# Mutating a minibinder against cytochrome c

A cysteine from the CXXCH motif, through which c-type cytochromes attach heme, marks the site studied here. The target is a cytochrome c from Chromobacteriaceae, and its partner is a helical minibinder of 63 residues.

Target sequence: MISALGAASPVLAKPSPGEDAPVNAEPPQTHEAAPADHGRAVFSKNCVACHQANAQGLDGVFPPLANSDLIQKRPLEAARIILGGRAGPITVNGVNYNGVMPALDLSDQEVADVLNYVSAQFNHGKPVVTVDEVKTLRAQRQ

Starting binder sequence: MSDEEAARRAREALRWLKEGVSGSVYRALKWDFERIWRRGESRALRELLEHLEKAEAHLKAYQ

Backbone model:
């Protein structure tokens, strides 16, 4: 019963120079700068001072945002932390931190864009949070 | 380097960072610095100083 699988699906779908139906079409855009550019600017202004430009943080003080199990597995929890701050014990990549992250006065768009930037740039990830999800989380904190 | 010189340099970095980061980020950094300084945590002070100076250098280059 392997013959059906042996009908190599469209191996002929290897990219050919004449293929004009690109999956690389630019994602649907807002009218402003690309979200990654906005996320990078938000990161530089609001995160680097504690987490560093390479997102490695500071051992025992500021958890990494690079290769972070929190960013990768629980991005909505990361959004909640940005919105409301966090104090007390947290474990990132098996390492314990017991400091304070302040609530950041960021818009819903800024939170989504920075987390999606961090996911892509430092976690080999895809977008992890939408603006609507941030809006919902903010409303729930009330 | 003495703890007093490290603290002086950390304050200089914080003064510069105040203009480049949000107020809530600045206050958190200042709180961590003042806590470490008051407790006399010499090693943590030097680690925080290096951290603050790296952040300053990055933001200057990014500007």
């Amino acid at each position: 019963m392997i013959s059906a699988l042996g009908a190599a699906s469209p191996v002929l779908a290897k990219p050919s120079p004449g293929e004009d139906a690109p999956v690389n079409a630019e994602p649907p855009q807002t009218h402003e700068a690309a979200p990654a550019d906005h996320g990078r600017a938000v990161f530089s202004k609001n995160c680097v001072a504690c987490h560093q430009a390479n997102a490695q943080g500071l051992d025992g003080v500021f958890p990494p945002l690079a290769n972070s199990d929190l960013i990768q597995k629980r991005p909505l929890e990361a959004a909640r932390i940005i919105l409301g701050g966090r104090a007390g014990p947290i474990t990132v990549n098996g390492v314990n931190y017991n400091g304070v992250m302040p609530a950041l006065d960021l818009s819903d768009q800024e939170v989504a864009d920075v987390l999606n930037y961090v996911s892509a740039q430092f976690n080999h990830g895809k977008p992890v949070v939408t603006v609507d999800e941030v809006k919902t989380l903010r409303a729930q904190r009330q | 380097m003495s703890d007093e010189e490290a603290a002086r340099r950390a304050r200089e970095a914080l003064r510069w960072l105040k203009e480049g980061v949000s107020g809530s980020v600045y206050r958190a950094l200042k709180w961590d610095f003042e806590r470490i300084w008051r407790r006399g945590e010499s090693r943590a002070l030097r680690e925080l100083l290096e951290h603050l100076e790296k952040a300053e250098a990055h933001l200057k280059a990014y500007q």

Every structure and every effect on binding below is a computer model's judgment, with nothing measured. Each candidate is made from, and compared with, the working design, meaning the best so far. Initially that is the starting binder, which cannot be placed reliably on the target.

## K54->Q/Y62->K

Problem: What follows from K54->Q/Y62->K in binder helix 3?

Solution: Computed binding goes down, so the start is retained. The mutations move a positive charge toward the helix end and remove an aromatic ring. Neither version has a dependable placement, so contacts cannot explain the result.

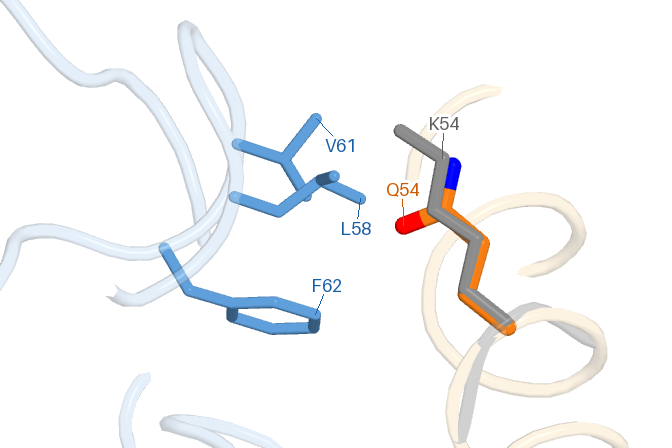
K54->Q near target L58, V61 and F62, with the old binder overlaid on the new pose, the old side chain gray, the new one orange and target residues blue. In every panel, a dashed line is a polar contact in that particular model; only those that persist from model to model count as bonds in the text.

## L29->R/H51->F

Problem: How does L29->R/H51->F, spanning binder helices 2 and 3, fare?

Solution: It comes out behind in the prediction and is dropped. A hydrophobic side chain becomes charged, and a polar ring loses its hydrogen-bonding atoms. With the docking still uncertain, the cause remains open.

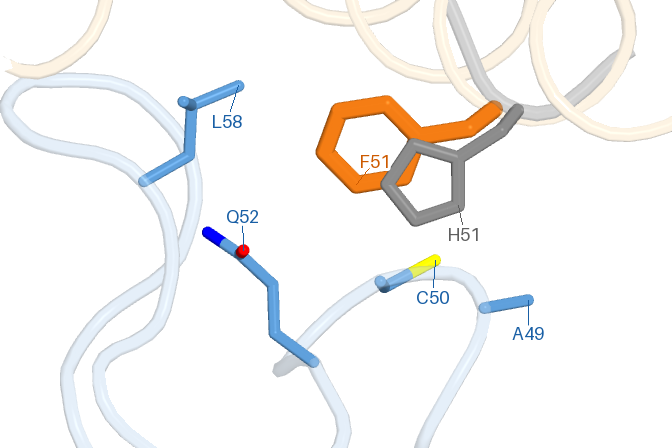
H51->F near target A49, C50, Q52 and L58, with the old binder overlaid on the new pose.

## H58->Y/Y62->E

Problem: What does H58->Y/Y62->E do near the end of binder helix 3?

Solution: Predicted affinity increases, and this becomes the working design. The binder now takes a definite position. Its Y58 rests against target V48 and A53, while its E62 forms a salt bridge with target R40 and a hydrogen bond to target S44. A broad ring plausibly suits those small nonpolar side chains, as an acid suits arginine, but neither mutation can be credited alone.

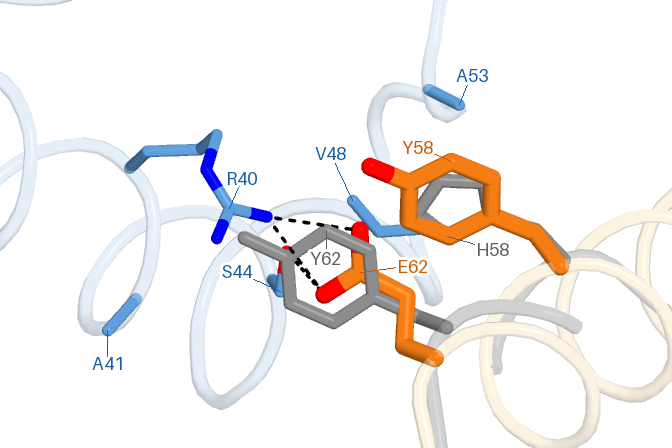
H58->Y/Y62->E with target R40, S44, V48 and A53.

## K54->S/L59->I

Problem: How does binder helix 3 respond to K54->S/L59->I?

Solution: The pair is predicted to be damaging and is set aside. Binder K54 previously lay against target Q52, and binder L59 against target S44; now the placement is uncertain. Serine's short reach or isoleucine's branching near the backbone could spoil that fit.

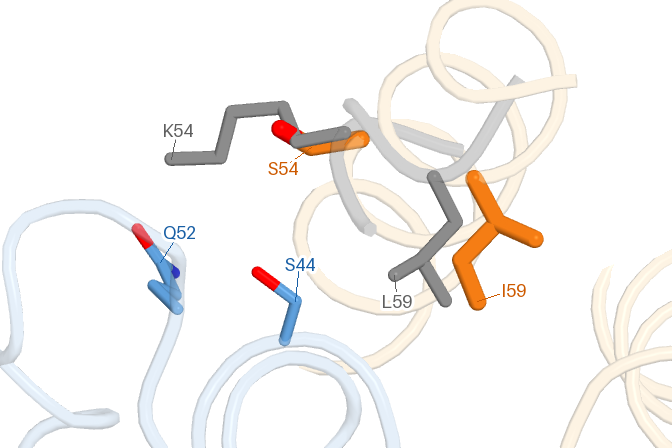
K54->S/L59->I with target S44 and Q52.

## S22->Q/S24->D

Problem: What happens with S22->Q/S24->D, in a binder loop and the start of helix 2?

Solution: Computed binding goes down sharply, and both serines stay. Binder S22 grazes target K45 and N46, and binder S24 grazes target P102, A103 and L104. The candidate has no reliable docking, perhaps because these close approaches leave little room for extra length or charge.

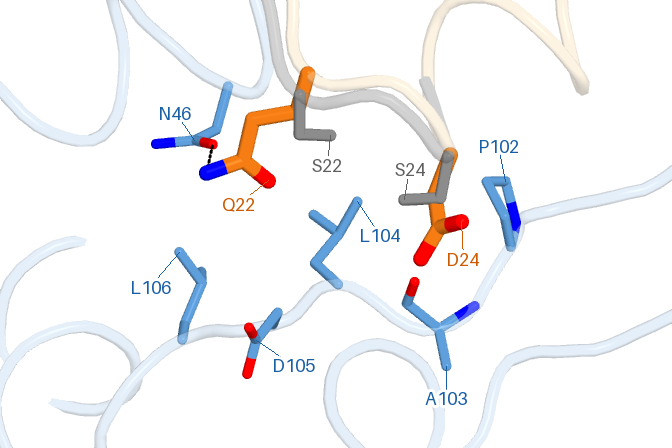
S22->Q/S24->D with target N46, P102, A103 and L104.

## V25->K/L29->A

Problem: Where does V25->K/L29->A, in binder helix 2, rank?

Solution: It comes out far behind in the prediction and is discarded. In the working design, V25 lightly contacts target N46, A49 and L104, while L29 presses on target C50. The candidate loses its defined placement. Burying a charge, removing hydrophobic bulk, or both could be responsible.

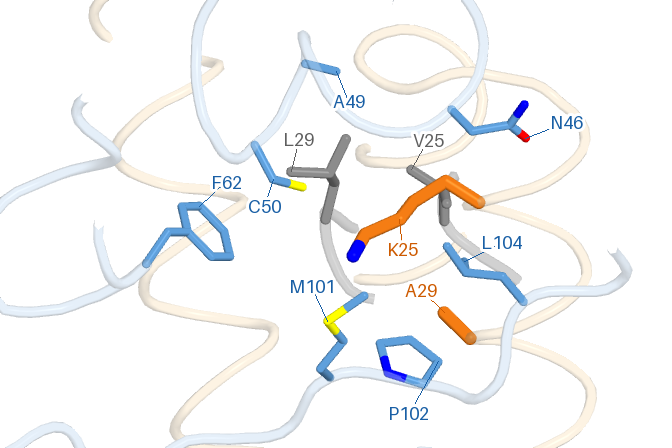
V25->K/L29->A with target N46, A49, C50 and L104.

## V21->A/V25->L

Problem: What comes of V21->A/V25->L, shrinking a binder loop residue and enlarging one in helix 2?

Solution: Predicted affinity decreases greatly, so both valines remain. Binder V21 skims target K45 and A49, and binder V25 also skims A49. The candidate cannot be placed with confidence. Both replacements are nonpolar, which suggests that size and shape matter at one or both positions.

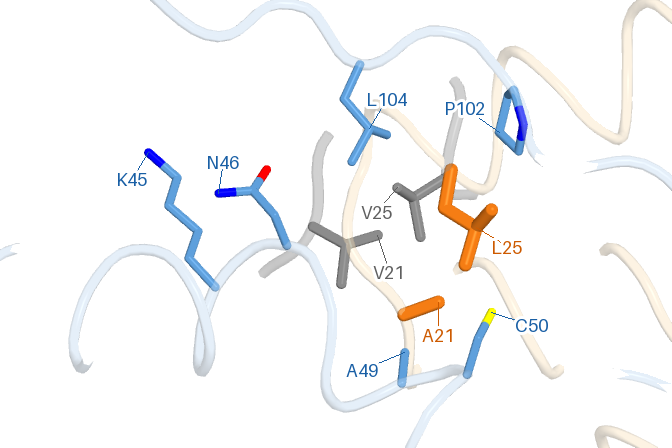
V21->A/V25->L with target K45, N46, A49 and L104.

## S24->R/E62->Q

Problem: What is the effect of S24->R/E62->Q in binder helices 2 and 3?

Solution: Computed binding goes down, and the pair is dropped. A long cation replaces the serine beside target P102, A103 and L104, and a neutral amide replaces the partner of target R40. The docking becomes uncertain. Crowding by arginine is plausible, though this candidate does not isolate it.

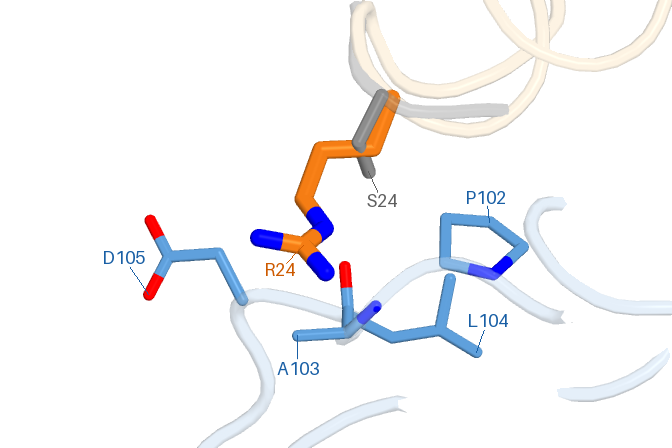
S24->R near target P102, A103, L104 and D105, with the candidate overlaid on the earlier pose.

## D32->L

Problem: How does D32->L in binder helix 2 compare with the working design?

Solution: Predicted affinity increases greatly, and the mutation is carried forward. Aspartate only brushes target F62, whereas leucine packs against it. A nonpolar side chain likely suits that ring because it can be buried without stripping water from a charge. Other contacts appear too: binder S24 with target P102, binder L29 with target F62, and binder W31 with target V100.

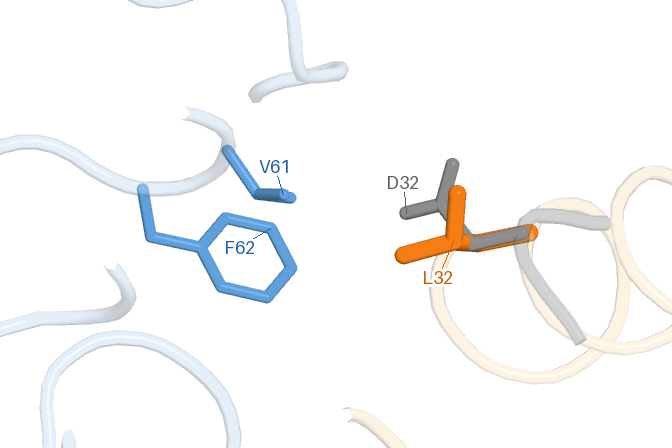
D32->L with target V61 and F62.

## V21->Y

Problem: What does V21->Y do in the binder loop before helix 2?

Solution: It is predicted to be severely damaging, and valine stays. Where valine grazes target K45 and A49, tyrosine packs against both and N46, and hydrogen-bonds to the target backbone at S44 and A49. However, binder S24, V25 and L29 lose their packing with target P102, N46 and A49, respectively. The large ring may gain its contacts by displacing helix 2.

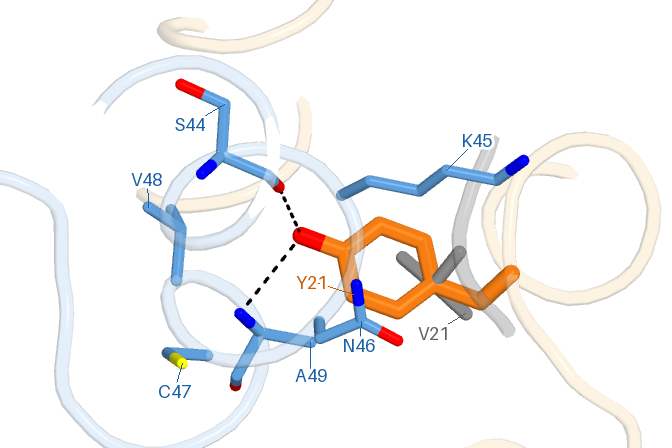
V21->Y with target S44, K45, N46 and A49.

## W31->R/I36->Y

Problem: What results from W31->R/I36->Y in binder helix 2?

Solution: The candidate comes out ahead in the prediction and becomes the working design. Binder W31 lay against target V100, but R31 has no lasting partner. Binder I36 had none, and Y36 just reaches target V61. Binder H51 also loses a hydrogen bond to the backbone of target A49. These contacts do not explain the gain.

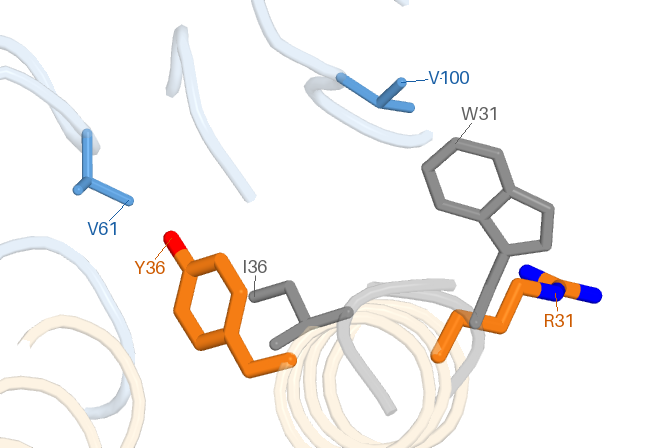
W31->R/I36->Y with target V61 and V100.

## A55->W/E62->N

Problem: How does A55->W/E62->N in binder helix 3 turn out?

Solution: Computed binding goes down steeply, and neither mutation is kept. Binder A55 nestles against target V48 and A49, where tryptophan probably cannot fit. Asparagine also shortens and neutralizes the side chain that reaches target R40 and S44. The candidate has no trustworthy placement, and either mutation may contribute.

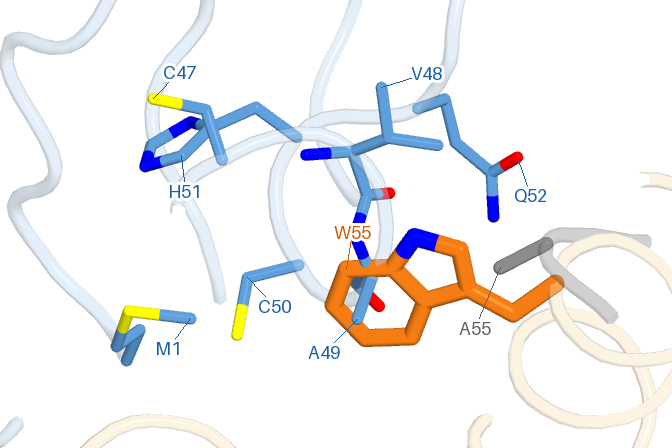
A55->W near target V48, A49, C50 and Q52, with the candidate overlaid on the earlier pose.

## L29->Y/Y58->V

Problem: What happens when L29->Y/Y58->V adds a ring to binder helix 2 and removes one from helix 3?

Solution: Predicted affinity decreases sharply, leaving the working design unchanged. Its L29 fits against target A49, C50 and F62, and its Y58 covers target V48 and A53. The candidate's docking is unresolved. Tyrosine may overfill the first spot, and valine may underfill the second.

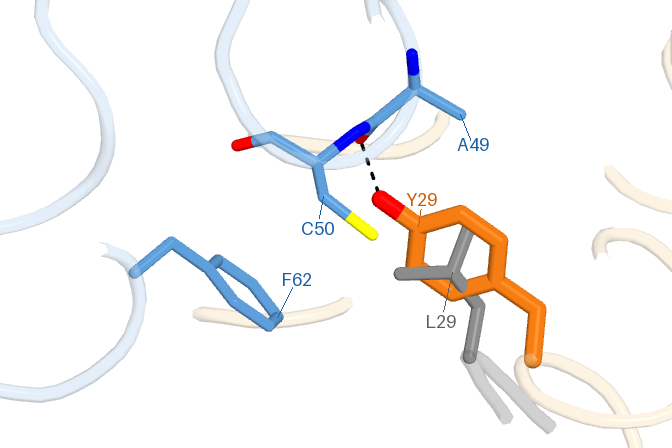
L29->Y with target A49, C50 and F62.

## L59->N

Problem: What follows from L59->N in binder helix 3?

Solution: It comes out far behind in the prediction, so leucine remains. Packing against target S44 and V48 gives way to a hydrogen bond with the backbone of target A49. Binder A55 also loses its packing with target V48, and binder E62 its bond to target S44. The new polar contact apparently cannot replace leucine's fit.

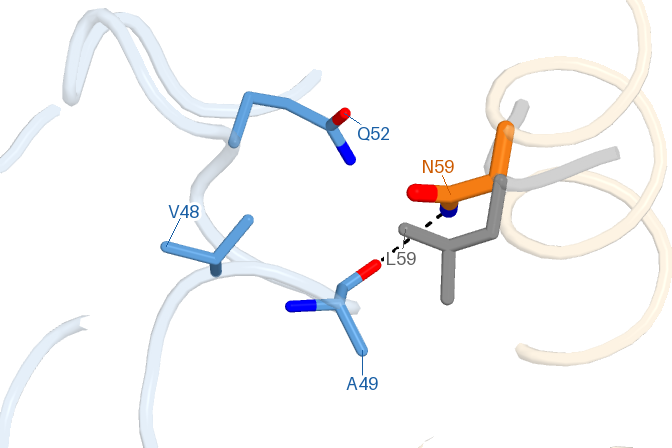
L59->N near target V48, A49 and Q52, with the old binder overlaid on the new pose.

## K54->G

Problem: How does K54->G, midway along binder helix 3, fare?

Solution: It is predicted to be highly damaging and is not adopted. Lysine lies along target Q52, while glycine makes no stable contact. Binder H51 regains its bond to the backbone of target A49, but binder A55 stops packing against target V48. Lost side-chain contact and glycine's tendency to loosen helices may both matter.

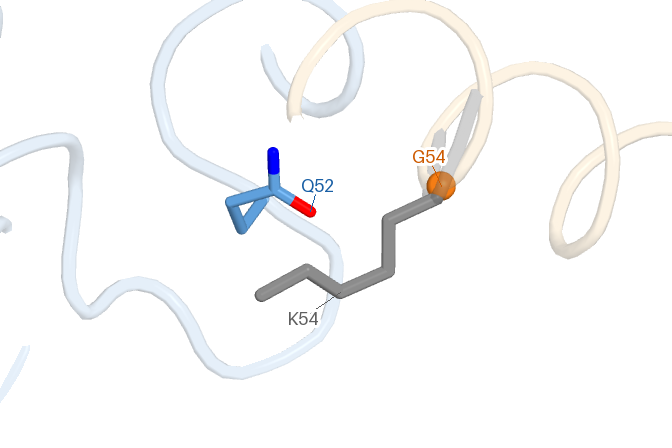
K54->G with target Q52.

## S24->N/A28->S

Problem: What does S24->N/A28->S do in binder helix 2?

Solution: The pair is predicted to be tolerated, ranking about level, and the working design stays. Binder N24 hydrogen-bonds to the backbone of target A103 as serine does, and binder S28 meets target P102 as alanine does. Modest, uncharged replacements seem able to do the same jobs.

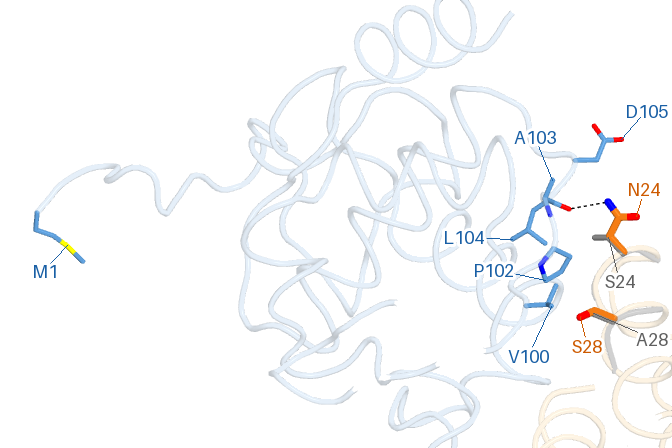
S24->N/A28->S with target P102, A103 and L104.

## G20->N/E62->Q

Problem: Where does G20->N/E62->Q, in binder helices 1 and 3, rank?

Solution: Computed binding is about unchanged, and the pair is not carried forward. Either residue at binder position 20 only brushes target K45. Binder Q62 gives up the salt bridge to target R40 but keeps the hydrogen bond to target S44, suggesting that the charge is dispensable in this setting.

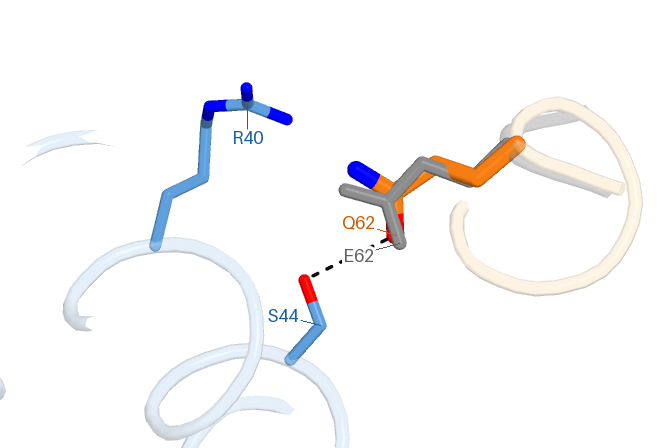
E62->Q with target R40 and S44.

## L59->Y

Problem: What is the effect of L59->Y in binder helix 3?

Solution: Predicted affinity decreases greatly, and leucine is retained. Leucine rests on target S44 and V48; tyrosine hydrogen-bonds to the S44 backbone and contacts V48 and A49. Binder H51 and Y58 gain contacts as well. Yet binder S24 loses its bond to target A103, binder A55 its packing with target V48, and binder E62 its salt bridge to target R40. The ring probably shifts the interface into a poorer overall fit.

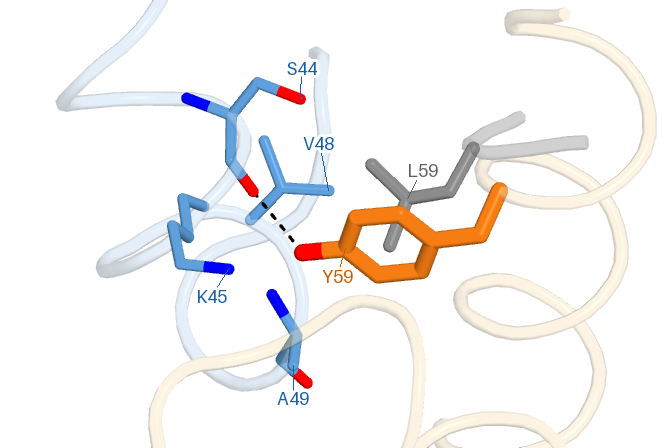
L59->Y with target S44, K45, V48 and A49.

## H51->N/E62->Q

Problem: How does binder helix 3 respond to H51->N/E62->Q?

Solution: Computed binding goes down sharply, and the pair is dropped. Binder N51 keeps histidine's hydrogen bonds to target Q52 and its packing with target L58 and F62. It stops packing against target C50 and Q52, and bonds to the backbone of A49 instead of C50. Binder Q62 has no lasting contact. Binder L29 loses its packing with target A49 and F62, and binder S24 trades its bond to target A103 for contact with target L104. Since E62->Q was tolerated alongside G20->N, losing histidine is the likelier cause, though it is not isolated.

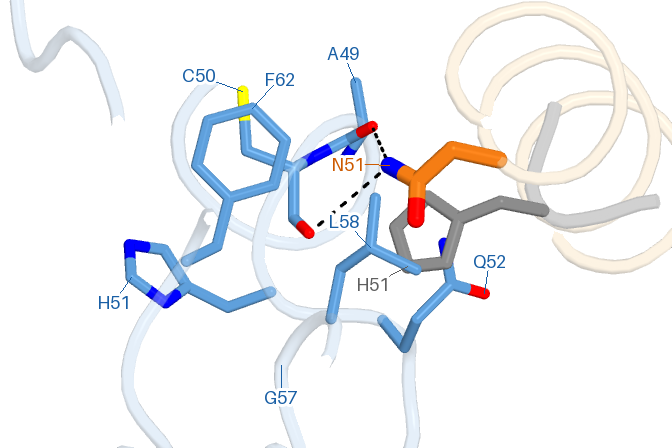
H51->N with target A49, C50, Q52, L58 and F62.

## What this target wants from a binder

The best design overall carries W31->R/D32->L/I36->Y/H58->Y/Y62->E. It comes out far ahead of the start in the prediction, with a confidently modelled interface.

Final binder sequence: MSDEEAARRAREALRWLKEGVSGSVYRALKRLFERYWRRGESRALRELLEHLEKAEAYLKAEQ

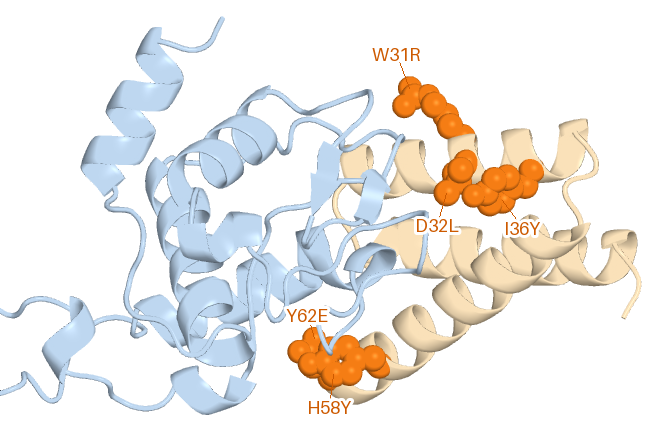
The final complex, with the target pale blue, the binder pale orange and side chains that differ from the start as orange spheres.

On binder helix 2, the predictions favor leucines at 29 and 32, together covering target A49, C50 and F62. The clearest single lesson is to offer target F62 a nonpolar neighbor in place of an acid.

On binder helix 3, they favor H51 for packing and hydrogen bonding around target C50 and Q52, with binder K54 alongside that glutamine. Target V48 is surrounded by the binder's small A55, aromatic Y58 and aliphatic L59. Binder position 62 appears suited to a polar side chain that reaches target S44, with or without a salt bridge.

Around the binder loop and early helix 2, they favor valines at 21 and 25 and compact, uncharged residues at 22, 24 and 28, although most of this evidence comes from paired mutations.

The predictions disfavor tyrosine at binder position 21, glycine at 54, and asparagine or tyrosine at 59. Each brings a new hydrogen bond somewhere in the interface while disturbing existing packing, and each sharply lowers predicted affinity.